User: The target is OmpA/MotB from Marinobacter sp. ELB17: MLADALKSFPDHLISIQGHSDSRSIAPALQSLYPTNWELSASRAASAVRVLREAGIDPSRMQAVGFADARPLVKEIDTVSRRKNRRIEVLLYPSQFKIKAYRPGGREPAR

The starting nanobody, numbered sequentially: EVQLVESGGGLVQAGGSLRLSCVASGIDFGLRVMAWYRQPPGNERDWVATIAFDKTAYADSVKGRFTVSRDNAKNTLYLQMNSLEPEDTATYYCWDYWEEIWGQGTLVTVSS

Predicted complex (target, then binder):
């Protein structure tokens, strides 16, 4: 299970990244999601909620939508469009965090 | 490959109710975007209702009478149709937006 795998890396940050194909939003969806930006971002957010329910610490996660801006393949048929319609999960170590300065608090460590 | 199979259609008198089901094959993490359409005899397919993640939307002609829902554990989409009218007579199709596929359809006939 993806959630079980993610629990094995508790010190990693998780970016859940949604991608659409290049189709315009179908009329059936336009009242909910006007563009592929909203749709892909919402799909990523829904995936975060699924992982949270599976026990992943929400402080580790972020949801990102890319619409059709980062295709994996050139879209020539239904199969190629399906490859671009995806959720990507990126893991990176939390040591990339930088301790922020806060007024009235301790100075960030270097 | 994903397949969609509708069921639950039939003959019902005006004012009655039916529940349609659409079973989806394949792997689903609860992230499908799905809809119901209907095609009245001799007419174009018309949008009926959409379910996308935690949101739903309905065509004006069915608001308050129809409810779309799903059971992600069973990979099943539902359409609960209440207060049926003869104008609701159509073949009903489920549709998966991401997979770009339709089911075979299930016929609903509403008699007066």
């Amino acid at each position: 299970m993806l959630a079980d795998a993610l629990k094995s890396f508790p010190d990693h940050l998780i970016s859940i990244q949604g991608h659409s194909d290049s189709r315009s939003i179908a009329p059936a969806l336009q009242s909910l999601y006007p563009t592929n930006w909203e749709l892909s971002a919402s799909r990523a957010a829904s995936a975060v909620r699924v992982l949270r329910e599976a026990g992943i610490d929400p402080s580790r996660m972020q949801a990102v939508g890319f619409a059709d801006a980062r295709p994996l393949v050139k879209e020539i048929d239904t199969v190629s469009r399906r490859k671009n319609r995806r959720i990507e999960v990126l893991l990176y170590p939390s040591q990339f965090k930088i301790k922020a300065y806060r007024p009235g608090g301790r100075e960030p460590a270097r | 490959e994903v397949q969609l199979v509708e069921s639950g259609g039939g003959l019902v008198q005006a004012g009655g109710s039916l529940r349609l089901s659409c079973v989806a094959s394949g792997i689903d993490f609860g992230l499908r975007v799905m809809a119901w359409y209907r095609q009245p005899p001799g007419n174009e397919r018309d949008w009926v209702a959409t379910i996308a993640f935690d949101k739903t939307a309905y065509a004006d002609s069915v608001k308050g009478r129809f409810t779309v829902s799903r059971d992600n554990a069973k990979n099943t989409l539902y359409l609960q149709m209440n207060s049926l009218e003869p104008e609701d007579t159509a073949t009903y199709y489920c549709w998966d937006y991401w997979e770009e596929i339709w089911g075979q359809g299930t016929l609903v006939t509403v008699s007066s």

All structures and binding effects here are model predictions, so experiments might show otherwise.

What does the first candidate, V33I+F53Q, do?

Model: Predicted affinity is lower. In CDR2, F53 lies against the target's Y33, L39, S42, R43 and S46, whereas glutamine keeps only S46, with a hydrogen bond. In CDR1, I33 meets target L29 just as valine does, so losing the aromatic ring is the likelier cause.

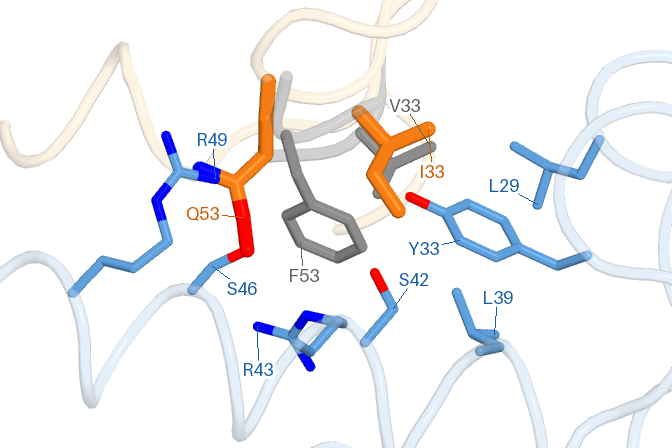
V33I+F53Q near target L29, Y33 and S46, with old side chains gray, new ones orange and target residues blue. Only one of the repeated predictions is pictured each time, with dashes for its possible hydrogen bonds; some don't hold up in repeat predictions, and the text doesn't count them.

User: What about L31F+E99T on the starting design?

Model: Computed binding goes down sharply. Originally, L31 in CDR1 touches target S46 and A47, and E99 in CDR3 forms a salt bridge with target R82. The model cannot place this candidate reliably, so contacts cannot show which substitution is responsible.

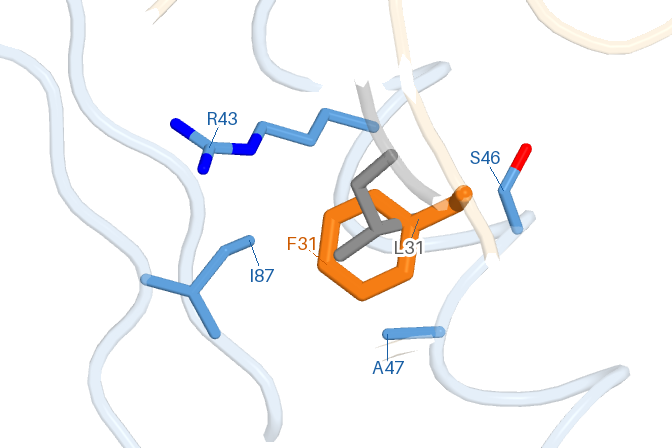
L31F with target R43, S46, A47 and I87.

User: And V33A+Y97D?

Model: It outperforms the start in silico and becomes the running best. In CDR3, Y97 rests against target R23, A26, L29 and L39; aspartate keeps L29 and forms salt bridges with R23 and R43. The smaller A33 only grazes target L29, while binder W95 gains contact with target A28 and L29. Matching the arginines' charge plausibly helps, though both substitutions may contribute.

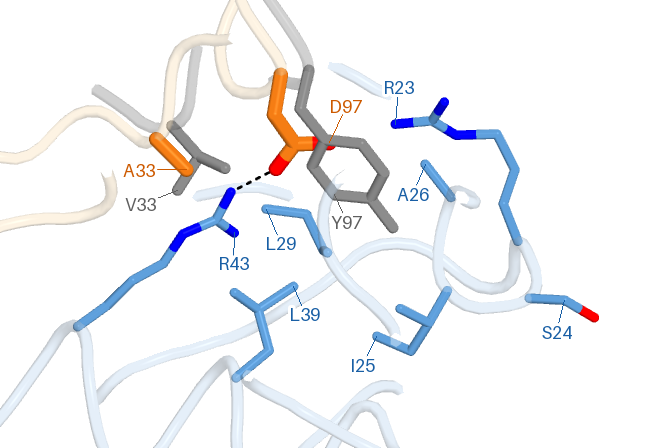
V33A+Y97D among target R23, L29, L39 and R43.

User: What happens when T56I is added?

Model: Predicted affinity is higher, and I56 is carried forward. Either side chain at this CDR2 position hardly reaches target L32, so direct contacts do not explain the gain. Elsewhere, binder A52 gains a backbone hydrogen bond to target Y33, and binder A33 and F53 settle against target L29 and L39, respectively.

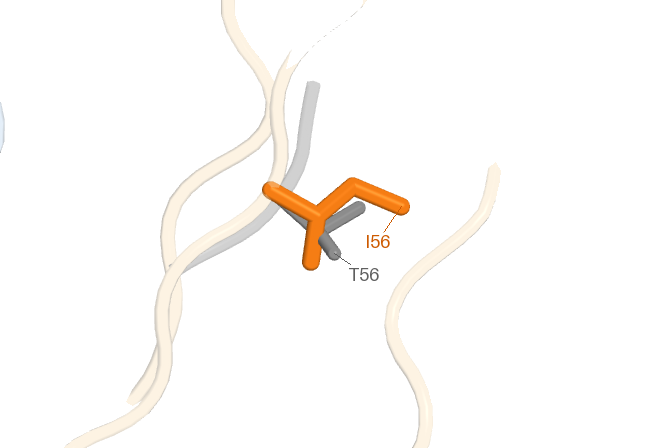
T56I, with no target residue close enough to draw.

User: How does L31F+T50M fare?

Model: It is predicted to bind much more weakly than the running best. F31 keeps leucine's contacts and adds target V50 and I87. In CDR2, however, M50 loses threonine's hydrogen bond to the backbone of target A28, and binder Y37 and W95 also lose A28. Disturbing that patch may outweigh the extra hydrophobic contact.

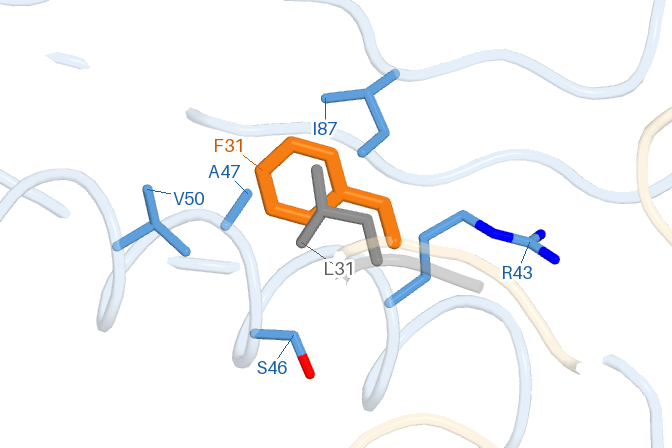
L31F beside target S46, A47, V50 and I87.

User: And L31F+T50L?

Model: Computed binding drops steeply. F31 reaches target I87 but leaves A47. L50 touches target L29 and L32 yet has no hydroxyl to bond with A28, which again loses binder Y37 and W95. This suggests a role for threonine, although neither candidate separates its loss from L31F.

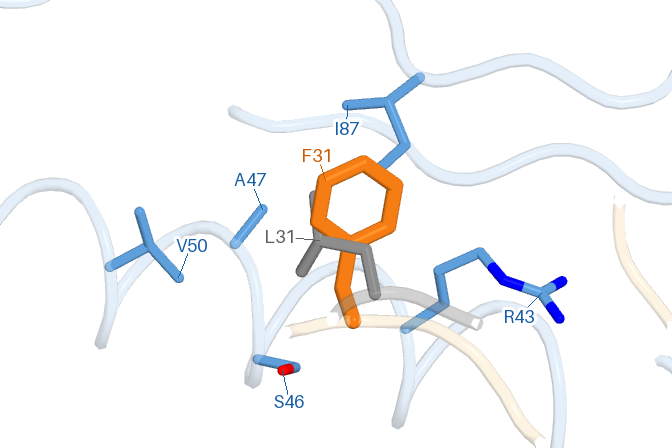
L31F near target R43, S46 and I87.

User: What does A52L+A57S do?

Model: By the model, it is far less likely to bind. These CDR2 alanines sit against target Y33 and L32, respectively. Leucine may crowd the first site and serine may be too polar for the second, but no dependable structure emerges to support either idea.

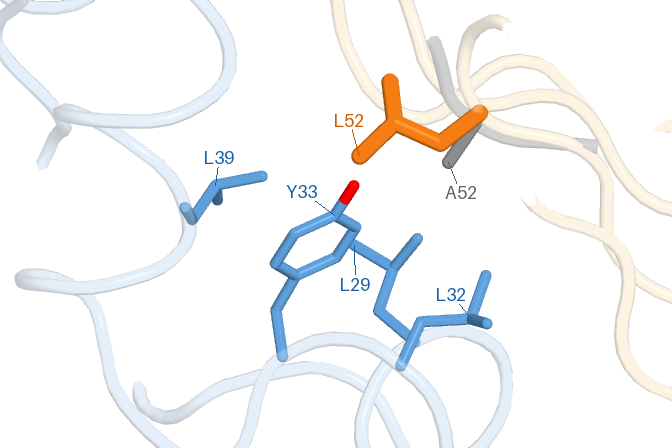
A52L with target L29, L32, Y33 and L39.

User: What about L31T alone?

Model: It underperforms in silico. Threonine keeps target A47 but loses S46 and the backbone hydrogen bond to R43. Binder A52 also loses its bond to target Y33. A short, polar side chain seems to seat CDR1 less well on this helix.

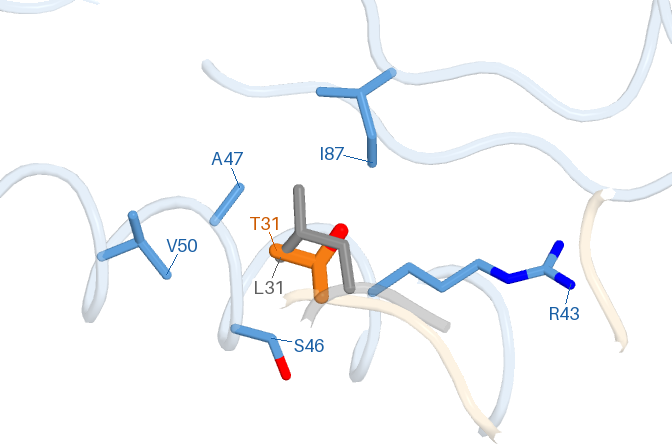
L31T beside target R43, S46 and A47.

User: How does R32S+D54E compare?

Model: Computed binding goes up, making this the running best. In CDR2, D54 only brushes target R49, while glutamate, one carbon longer, forms a salt bridge with it. That reach is a plausible reason. Position 32 in CDR1 has no persistent target contact either way, though removing a positive charge near an arginine-rich surface could also help.

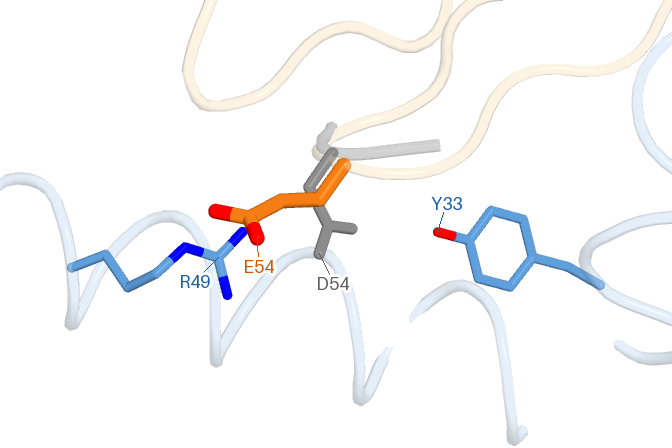
D54E with target Y33 and R49.

User: What comes of F53Y+D97Y?

Model: Predicted affinity is about the same, so the running best stays. Y53 keeps phenylalanine's contacts except target L39. Y97 gives up the salt bridge to target R43 but covers A26 and L39, and binder K55 gains a hydrogen bond to the backbone of target L32. These gains and losses may balance.

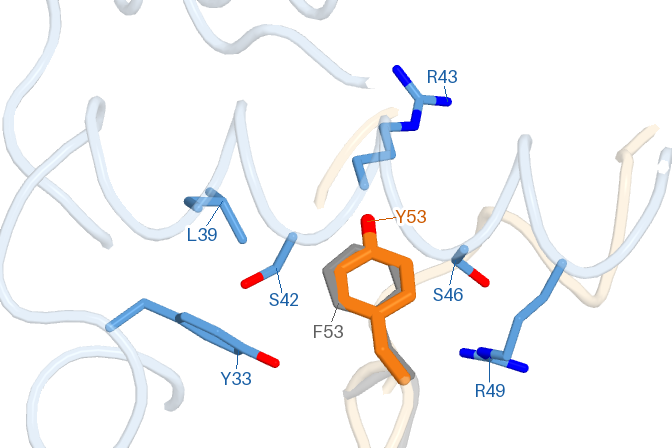
F53Y among target Y33, L39, S42, R43 and S46.

User: And F53Y by itself?

Model: This candidate is predicted to bind more weakly. Of the target residues around F53, tyrosine retains only S46, and binder G30 and L31 lose their backbone hydrogen bonds to target S46 and R43. The added hydroxyl appears hard to accommodate, at least while position 97 is aspartate.

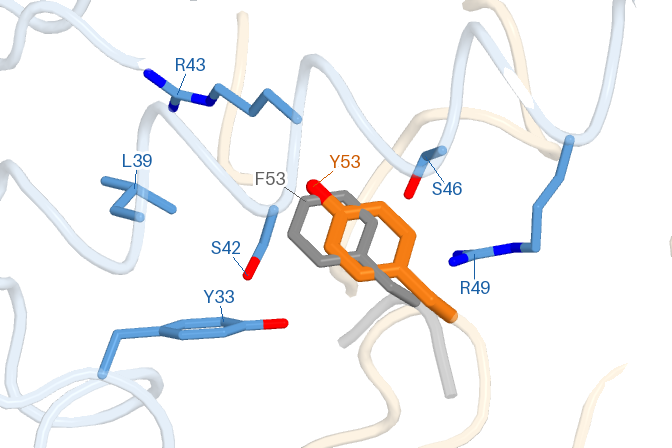
F53Y near target Y33, L39 and S46.

User: And D97Y by itself?

Model: Computed binding goes down. Tyrosine adds contact with target R23, A26 and L39 but sacrifices the R43 salt bridge, suggesting that charge pairing is worth more here. F53Y and D97Y each cost something alone yet are neutral together, so their effects do not simply add.

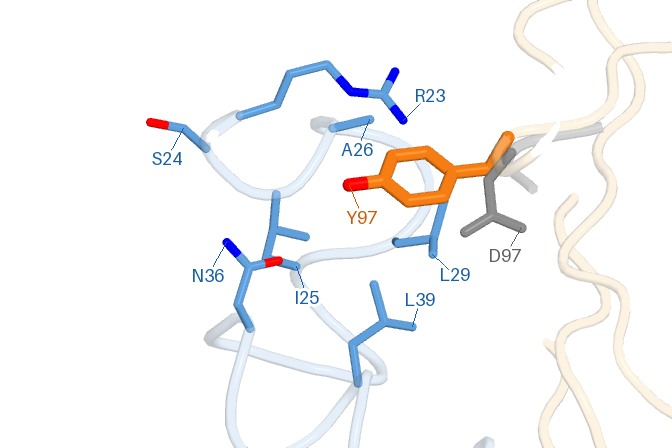
D97Y beside target R23, A26, L29 and L39.

User: What does L31Y+K55P do?

Model: It underperforms the running best by a wide margin in silico. Y31 keeps target I87 and the backbone bond to R43, but no longer nestles against R43 or A47. In CDR2, P55 loses lysine's contact with target Y33, and binder A52 loses its bond to that residue. Tyrosine's bulk, proline's constrained backbone or both could be responsible.

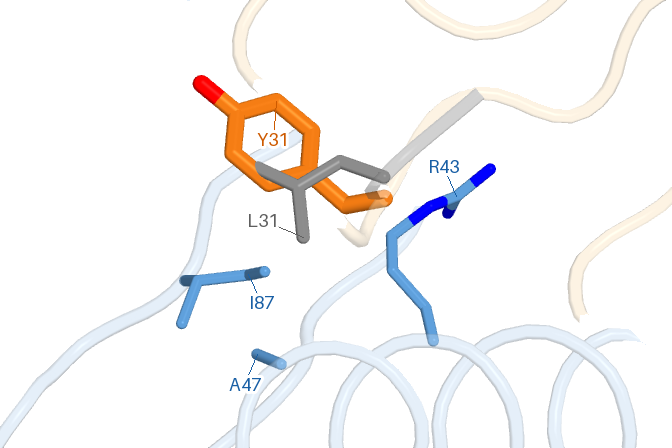
L31Y with target R43, A47 and I87.

User: How about K55F+W98S?

Model: Predicted affinity is much lower. In CDR3, W98 lies against target R43, R85 and R86; serine keeps only R85 of these, while adding a backbone hydrogen bond to R23. F55 loses target Y33, and binder D97 loses its R43 salt bridge. A broad aromatic face suits arginines, so its removal probably matters, though it is not isolated from K55F.

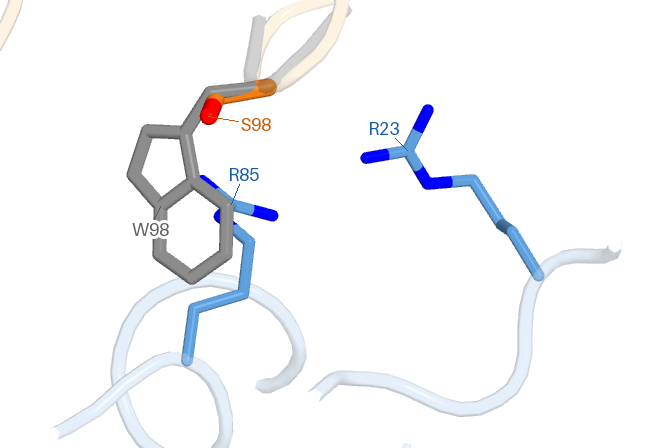
W98S near target R23 and R85, with the old binder laid onto the new pose.

User: What if position 56 is reverted with I56T?

Model: Computed binding is essentially unchanged, and I56 stays. Both residues merely skim target L32, though binder T50 loses its contact there. The earlier advantage of isoleucine is thus not evident in this background.

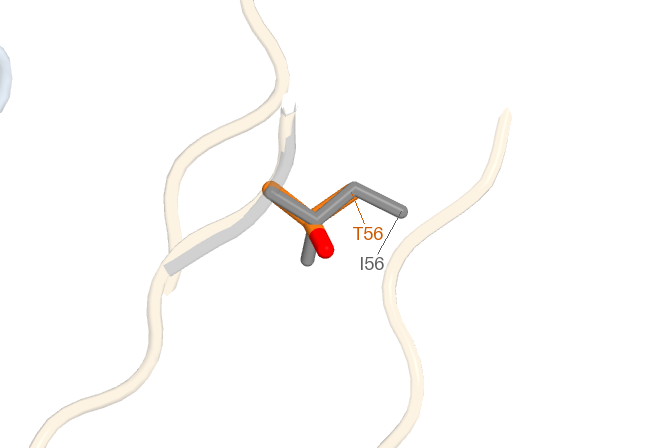
I56T, with no target residue near enough to show.

User: And L31V?

Model: By the model, it is about as likely to bind, and L31 is kept. Valine loses target A47 but preserves contact with R43 and I87, including the R43 backbone bond. Since similarly sized threonine lowers predicted affinity in an earlier background, hydrophobic character may matter more here than length.

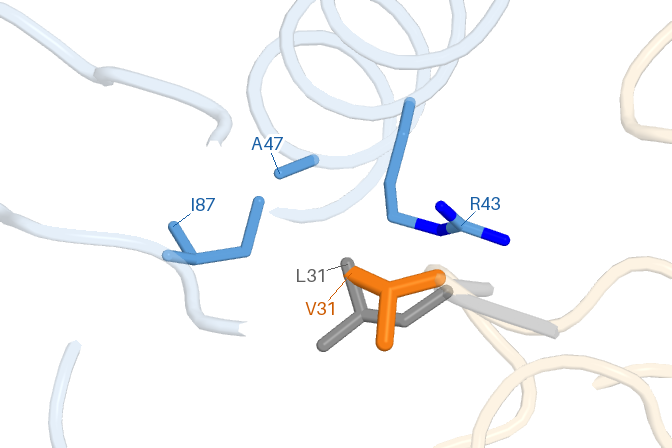
L31V beside target R43, A47 and I87.

User: Which design is best overall, and what does this target want from a binder?

Model: The best carries R32S+V33A+D54E+T56I+Y97D and is predicted to bind far more tightly than the start, with a confidently modelled interface: EVQLVESGGGLVQAGGSLRLSCVASGIDFGLSAMAWYRQPPGNERDWVATIAFEKIAYADSVKGRFTVSRDNAKNTLYLQMNSLEPEDTATYYCWDDWEEIWGQGTLVTVSS

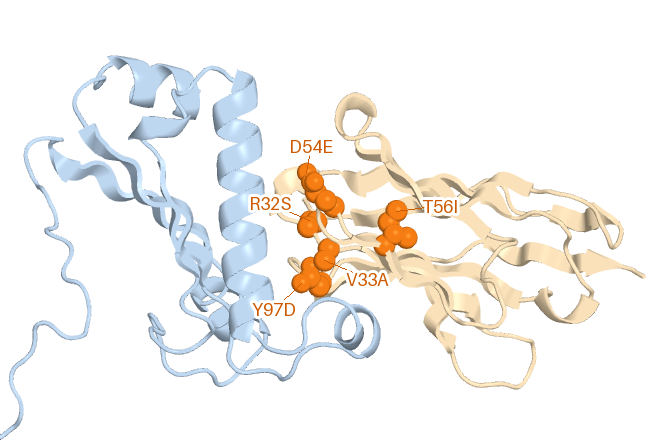
The final complex, with the target pale blue, the binder pale orange and side chains that differ from the start as orange spheres.

The predictions favor acidic side chains facing the target's arginines: binder E54 pairs with R49, D97 with R43, E99 with R82, and E100 with R23, R81 and R85. Of these, only D97 is supported by a single substitution.

They also favor well-fitted nonpolar groups on the binder: phenylalanine at 53 between target Y33 and the helix bearing S46, leucine or valine at 31 near target R43 and I87, and probably tryptophan at 98. Around target A28, L29, L32 and Y33, the favored design uses small residues at 33, 52 and 57, a hydrogen-bonding threonine at 50, lysine at 55, and the aromatics Y37, W47 and W95.

The predictions argue against threonine at 31 and against tyrosine at either 53 or 97 alone. Aromatics at 31, larger hydrophobic residues at 50 or 52, glutamine at 53, and replacing K55, A57, W98 or E99 also look unfavorable, though that evidence comes only from paired substitutions.